The starting design is a nanobody set against a TFIIB cyclin-like domain-containing protein from an unclassified Thermoproteus. Every structure and outcome here comes from computer prediction, and none is measured.

Target sequence: MDAPGYILNTSIKVLESIDKRKIQGKNPRVVAGTIFYLVSNRYGLSYDKNNIAKRLNISKLSIRDTAVYLKKICKELR

Starting nanobody, numbered sequentially along the chain: DVQLVESGGGVVQPGGSLRLSCVASGYIVDFFAVGWYRQAPGKEREKVAHILPIDLIVYADSAKGRFTISRDESKNTVYLQMNSLRPEDTAAYYCRAFGLWDFRSYWGQGTLVTVSS

Folding the sequences together gives this model.
Amino acid sequence: MDAPGYILNTSIKVLESIDKRKIQGKNPRVVAGTIFYLVSNRYGLSYDKNNIAKRLNISKLSIRDTAVYLKKICKELR
Amino acid sequence: DVQLVESGGGVVQPGGSLRLSCVASGYIVDFFAVGWYRQAPGKEREKVAHILPIDLIVYADSAKGRFTISRDESKNTVYLQMNSLRPEDTAAYYCRAFGLWDFRSYWGQGTLVTVSS
Repeated sequence: MDAPGYILNTSIKVLESIDKRKIQGKNPRVVAGTIFYLVSNRYGLSYDKNNIAKRLNISKLSIRDTAVYLKKICKELR
Repeated sequence: DVQLVESGGGVVQPGGSLRLSCVASGYIVDFFAVGWYRQAPGKEREKVAHILPIDLIVYADSAKGRFTISRDESKNTVYLQMNSLRPEDTAAYYCRAFGLWDFRSYWGQGTLVTVSS
């Protein structure tokens, strides 16, 4: 399975397993962009936080902060 | 609530082409992952093609080189262009989207593709 295939499968697994109560109130675009950032970098596709932030109309700083938080609450992202 | 409505299925000869459409209706926000699955009679539903954030596109091996996924955000529509169709492509094709607003997956009801002489 190539890296894009792993990214798709892993991202879906994370979204299905993450505790929705622990991300309640967070901007869904920030959560999704951060999951994509973390998963893609794990599997060797290095996407720039600036590009992700621009495409999703979110701030780069929010991706960084949310990455720290999501790693605390989701084993699949560690 | 979001509904996904597929269209464009039909009967086609081997080597032919079809274009499937998936229109999101009702209240729509951004999707995380949107794409196509298929299920042939007696087989498990399988991934065909997906679009992820920043337009990362993922194809199943069986689709590479023959199928092209695209979307038109102004029409809330996702397309699957299927070329060089083979009898083994015969299946019900389903659109799936993962909604960012509620973190749920949504499925269409399917459109049937039959490839036979």

The nanobody lies across a largely helical surface. Its CDR2 covers target P4, I7, L8 and F36, while F32 of CDR1 rests on target S11, L15 and A32. CDR3 lays F98, L100 and F103 over target L15 and its surroundings. Around these mostly nonpolar contacts, binder D30, D55, K64 and R96 form salt bridges with target R29, R55, D2 and E16, respectively.

## Round 1: CDR1 and CDR3

F32L, F98I, L100V and F103Y come together. All three original phenylalanines touch target L15, and binder L100 meets target P28 and A32. The modelled interaction gets weaker, and the variant cannot be placed reliably. Shrinking several side chains may leave this nonpolar patch poorly covered, but no single mutation can be blamed.

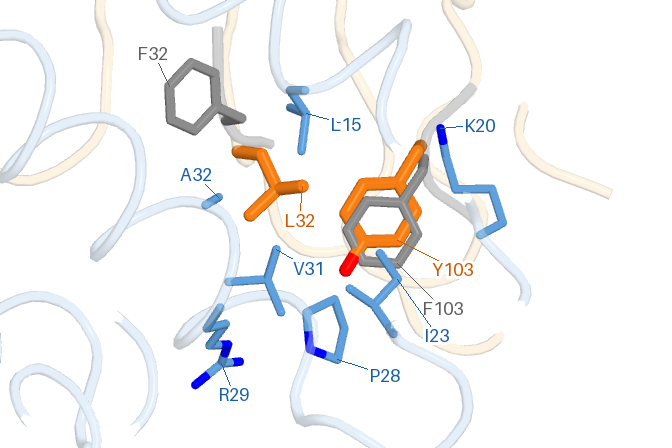
F103Y and F32L near target L15, K20, I23 and A32, with old side chains gray, new ones orange and target residues blue. Only one of the repeated predictions is pictured each time, with dashes for its possible hydrogen bonds; the description keeps to bonds found in a majority of the models.

## Round 2: CDR2 and position 103

The mutations are H50Y, D55E, L56V and F103W. Beforehand, binder H50 touches target L8, D55 pairs with target R55, L56 covers target P4, I7 and F36, and F103 lies against target L15, K20, I23 and V31. This set comes out behind in the prediction. Its position on the target is uncertain, so contacts offer no explanation.

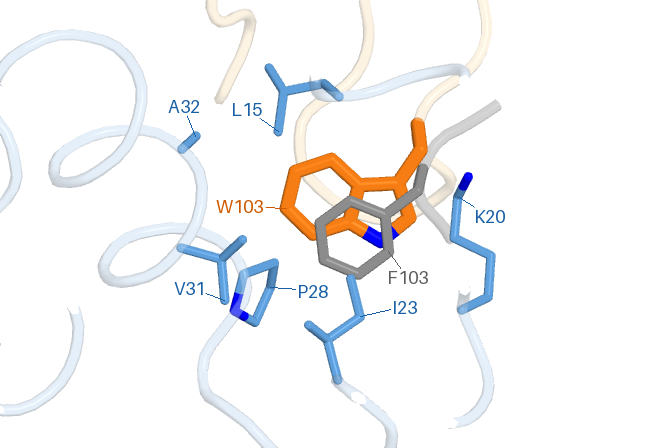
F103W beside target L15, K20, I23 and V31.

## Round 3: Three loops at once

F32W, D55L, L56I and L100A alter the binder's contacts with target L15, R55, F36 and P28, respectively, among others. The modelled interaction gets much weaker, with no dependable binding geometry. A bulkier ring, a lost charge and reshaped aliphatic side chains could each contribute.

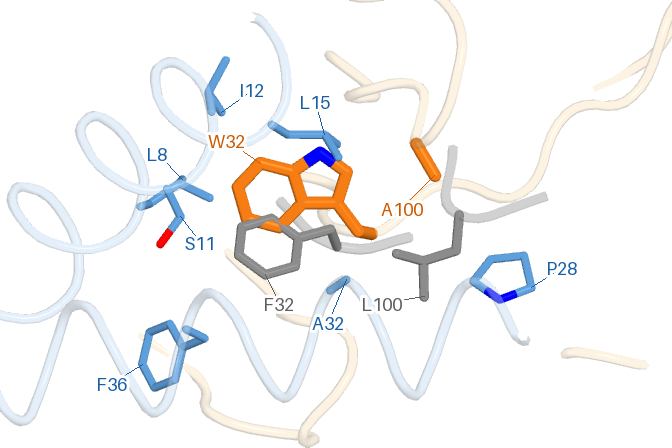
F32W and L100A among target L8, S11, L15, P28, A32 and F36.

## Round 4: Position 55

D55Q takes the charge off the CDR2 residue that pairs with target R55. The prediction is essentially unchanged, and the starting design stays.

The glutamine only grazes the arginine. Binder S105 gains a hydrogen bond to target E16, while contacts with target S11, L8 and F36 thin out. The salt bridge seems dispensable, perhaps because water competes for charges at the rim of an interface.

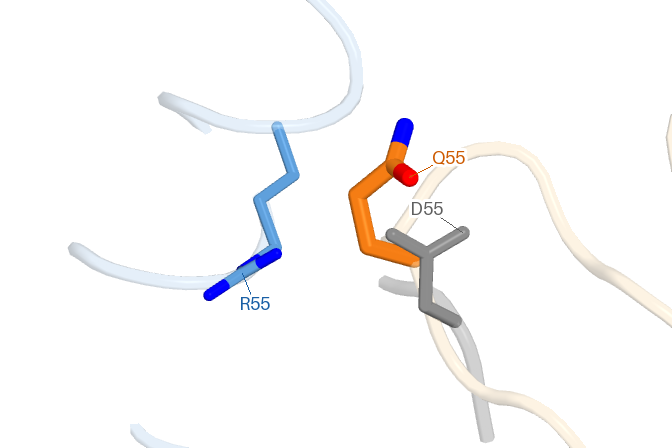
D55Q next to target R55.

## Round 5: Position 98

F98N puts a small amide in place of the CDR3 ring lying on target L15 and E16. The variant falls behind in the prediction and has no well-defined placement. Asparagine probably cannot supply the nonpolar surface that the ring offers the target's leucine.

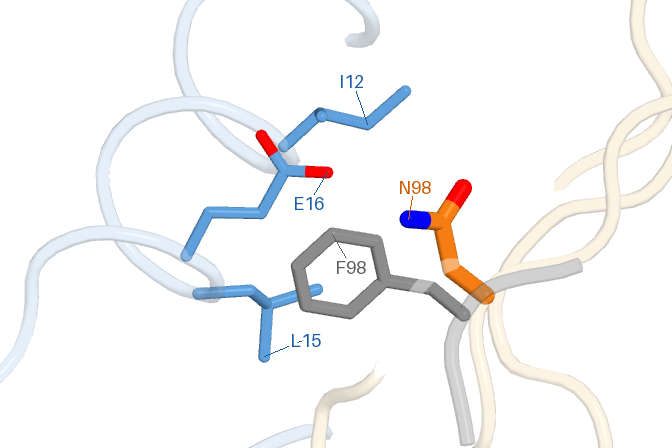
F98N by target I12, L15 and E16.

## Round 6: Position 56

L56N makes a polar residue of the CDR2 leucine that covers target P4, I7 and F36. The result is a weaker modelled interaction.

The asparagine hydrogen-bonds to target Y47 but gives up the leucine's packing, and binder V58 loses target L8. The new bond apparently does not repay the loss of hydrophobic contact.

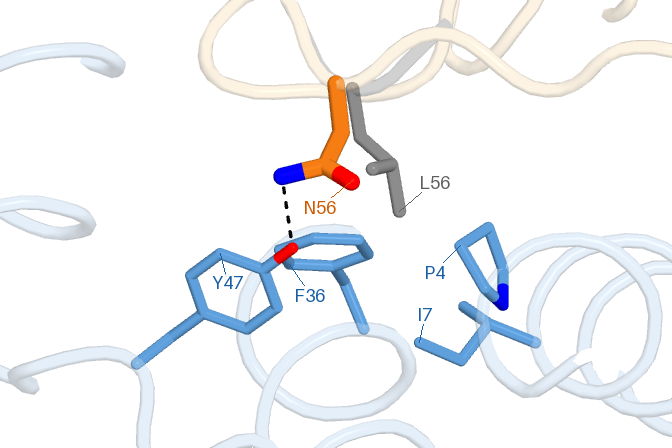
L56N with target P4, I7, F36 and Y47.

## Round 7: CDR1 and CDR2

This round combines F32I, P53M, I54L and V58W. Binder F32 starts on target S11, L15 and A32, P53 on target F36, I54 on target F36, Y47, I52 and R55, and V58 on target P4 and L8. The variant comes out about level in the prediction and is not kept.

Binder I32 retains target L15 and A32, M53 moves to target A32 and L56, L54 lets go of target Y47, and W58 adds target G5. The salt bridge to target D2 disappears. The surface seems to accept some exchange of hydrophobic side chains, though gains and losses may be cancelling.

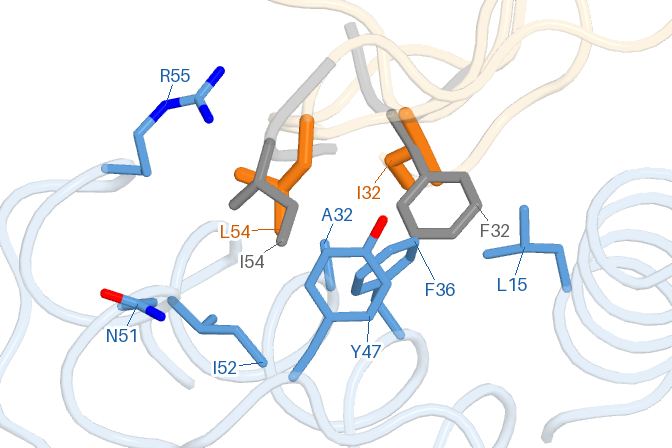
I54L and F32I against target L15, A32, F36, I52 and R55.

## Round 8: Position 50

H50Y, tried alone, enlarges the CDR2 residue that rests on target L8. The modelled interaction gets stronger, and this becomes the best design so far.

The tyrosine reaches the target's N-terminal end, hydrogen-bonding to D2 and to the backbone of G5, which it also lies against. That extra reach plausibly explains the gain. Other contacts rearrange: binder A33 picks up target L8, and binder F32 leaves target S11. The same mutation was in round 2, showing that a losing group can conceal a useful member.

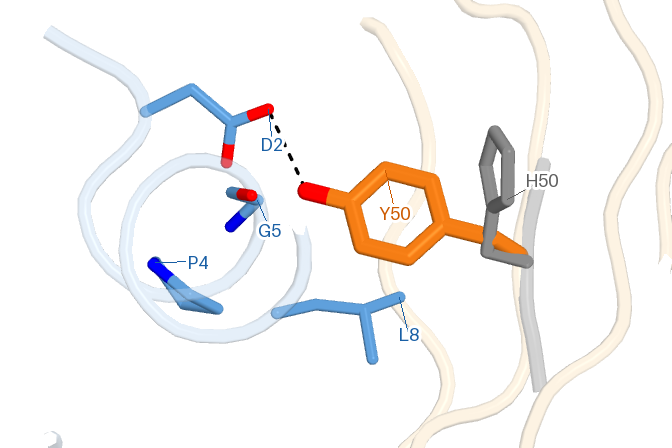
H50Y near target D2, P4, G5 and L8, with the old binder laid onto the new pose.

## Round 9: Position 102

D102E lengthens a CDR3 acid that only brushes target K20. Against the Y50 design, it comes out behind in the prediction.

The glutamate makes no better contact with the lysine. Elsewhere, binder R96 loses a hydrogen bond to target N9 and the CDR2 packing shifts, but these changes do not clearly account for the result.

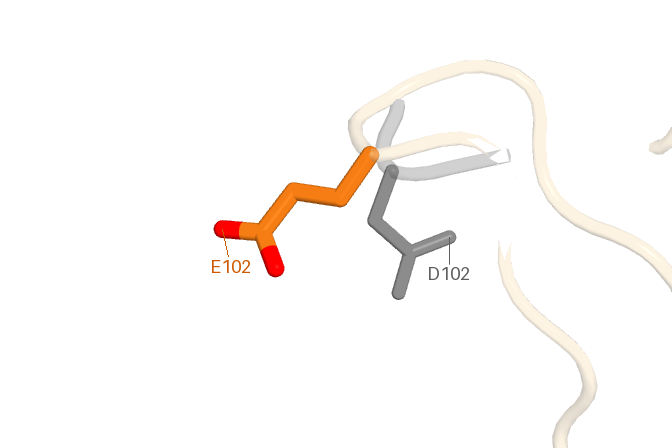
D102E, with no target residue close enough to be drawn.

## Round 10: Position 100

L100H replaces a CDR3 leucine that now makes only light contact with target P28, R29 and A32. The modelled interaction weakens sharply, and the nanobody's placement becomes uncertain. A rigid, polar ring may fit badly beside the target's proline and alanine, even where leucine appears to do little.

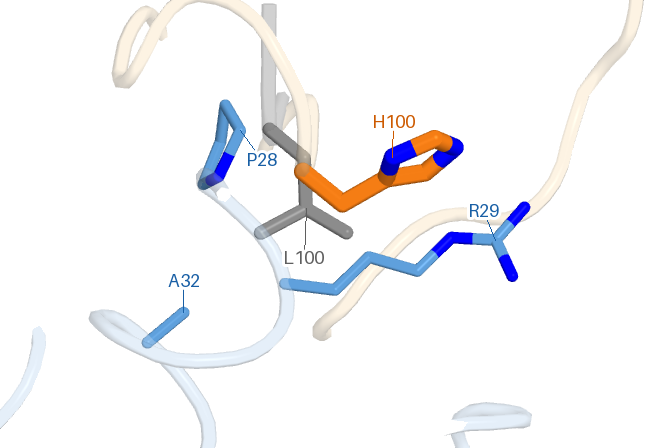
L100H near target P28, R29 and A32.

## Round 11: Position 32

F32Y adds a hydroxyl to the CDR1 ring, which in the Y50 design sits among target L8, A32, F36 and L56. The variant lands far behind in the prediction, without a trustworthy arrangement. In this particular pose the ring's neighbours are nonpolar, so the hydroxyl may lack room or a partner.

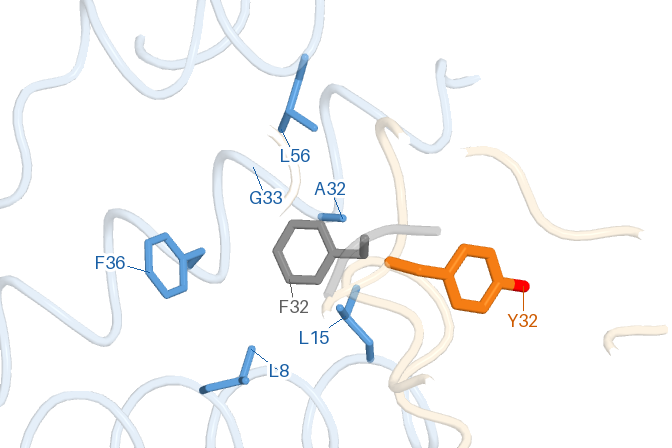
F32Y among target L8, L15, A32, F36 and L56, with the variant laid onto the earlier design's pose.

## Round 12: Position 98

F98Y makes the same addition to the CDR3 ring, now on target I12, L15 and E16. A much weaker modelled interaction follows, and the complex is poorly defined. Since asparagine also loses here, the position likely prefers a wholly nonpolar side chain.

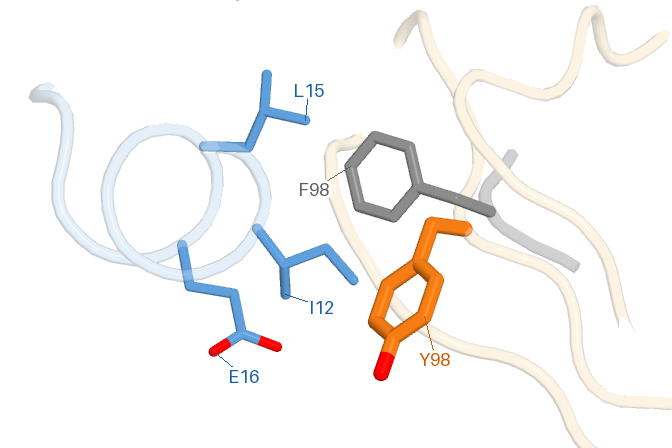
F98Y beside target I12, L15 and E16.

## Round 13: Positions 29, 32, 50 and 57

V29E, F32Y, Y50H and I57L are applied to the Y50 design. Binder V29 and I57 have no consistent target contact, F32 sits among target L8, A32, F36 and L56, and Y50 bonds to target D2 and G5. The modelled interaction gets much stronger, and all four mutations carry forward.

The nanobody shifts on the target. Its Y32 hydrogen-bonds to target S11 and nestles against L15, A32, I35 and F36. The restored H50 returns to target L8, and framework K47 regains target L8 and N9. Binder E29 has no lasting contact, and L57 just skims target P4.

The contrast with round 11 suggests that Y32 needs a pose that brings its hydroxyl to the target's serine, which H50 may allow and Y50 may prevent. The mutations arrive together, however, so none can claim the gain alone.

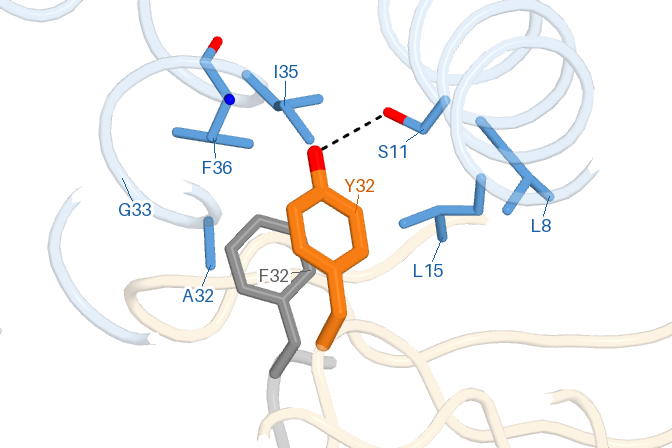
F32Y with target S11, L15, A32, I35 and F36.

## Round 14: Position 59

Y59R brings a positive charge to a CDR2 position with no regular target contact. It comes out far behind in the prediction, with no reliable placement. The contacts do not explain this, although the tyrosine may help support the nanobody's own structure.

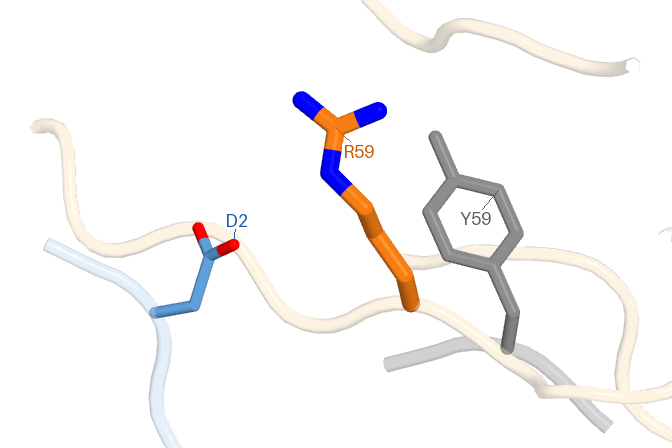
Y59R and target D2.

## Round 15: CDR2 and position 102

L52F, I54E, D55Y and D102E are combined. Binder L52 covers target I7 and L8, I54 meets target F36, Y47 and R55, D55 pairs with target R55, and D102 grazes target K20. The modelled interaction is much weaker and its geometry unresolved. A charge against the target's aromatic rings is one plausible cause, but added bulk could matter too, and D102E has already lost alone.

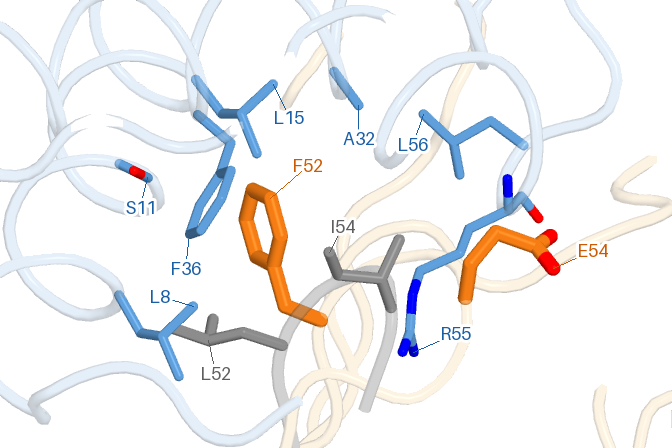
I54E and L52F near target L8, F36 and R55.

## Round 16: Position 103

F103Q swaps the CDR3 ring on target L15, I23 and V31 for a flexible amide. The variant comes out ahead in the prediction and becomes the best design so far.

The glutamine hydrogen-bonds to the backbone of target E16 and lies along K20. The backbone of binder L100 now bonds to target K20, and binder W101 takes over contact with target I23. Bonds to target N9 and R55 are lost. Glutamine probably lets the loop settle against this polar edge while tryptophan covers the nearby nonpolar surface. Tyrosine and tryptophan at position 103 appear only in losing groups, so their own effects are unknown.

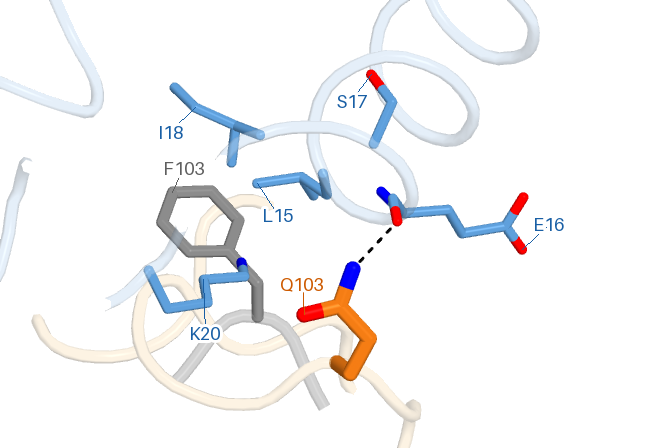
F103Q beside target L15, E16 and K20, with the old binder laid onto the new pose.

## Round 17: Position 58

V58I adds a carbon to the CDR2 valine on target P4 and L8. The modelled interaction gets weaker, so valine stays.

The isoleucine keeps only target P4. Binder K47 regains target N9, but the backbones of binder L100 and D102 lose their hydrogen bonds to target K20. A small change in fit may be passed across the interface. Size alone is an unlikely cause, since round 7 accommodates tryptophan here alongside other mutations.

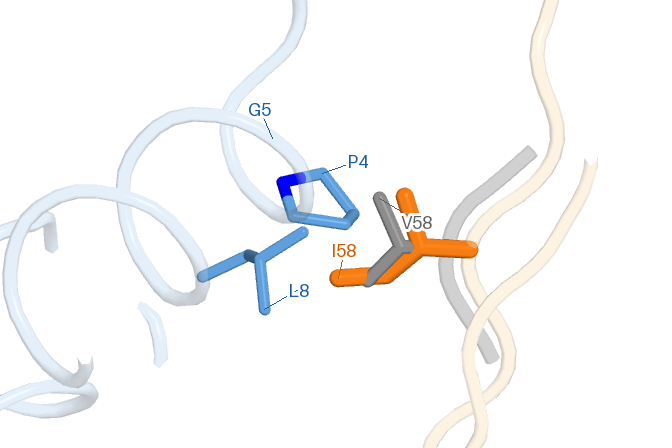
V58I by target P4, G5 and L8.

## What the target wants

The best design overall comes from round 16 and carries V29E, F32Y, I57L and F103Q. It finishes far ahead of the start in the prediction, with a confidently modelled interface in which binder E29 now forms a salt bridge with target R29.

Final nanobody: DVQLVESGGGVVQPGGSLRLSCVASGYIEDFYAVGWYRQAPGKEREKVAHILPIDLLVYADSAKGRFTISRDESKNTVYLQMNSLRPEDTAAYYCRAFGLWDQRSYWGQGTLVTVSS

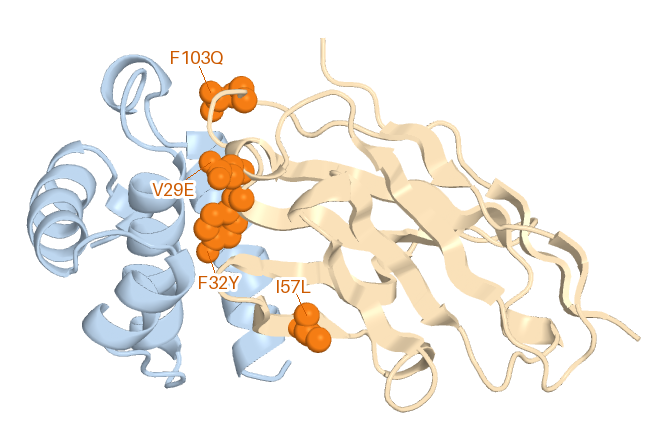
The whole final complex, with the target pale blue, the binder pale orange and the side chains that differ from the start as orange spheres.

The predictions favor nonpolar cover across the target's helices. Binder L52, P53, I54, L56 and V58 spread over target P4, I7, L8 and F36, while F98 covers target I12, and L100 and W101 meet target P28. Making position 56, 98 or 100 more polar is disfavored wherever it is tried alone.

Polar groups are favored where they reach a specific partner, as binder Y32 does with target S11 and Q103 with the backbone of target E16. The CDR3 backbone bonds to target K20 also look worth preserving, whereas the salt bridge to target R55 appears optional. Positions 32 and 50 are best chosen together: tyrosine at 32 fares well in the design with H50, and poorly when simply added to the one with Y50. Finally, the predictions argue against Y59R, D102E and V58I, even though each looks remote from the target or chemically mild.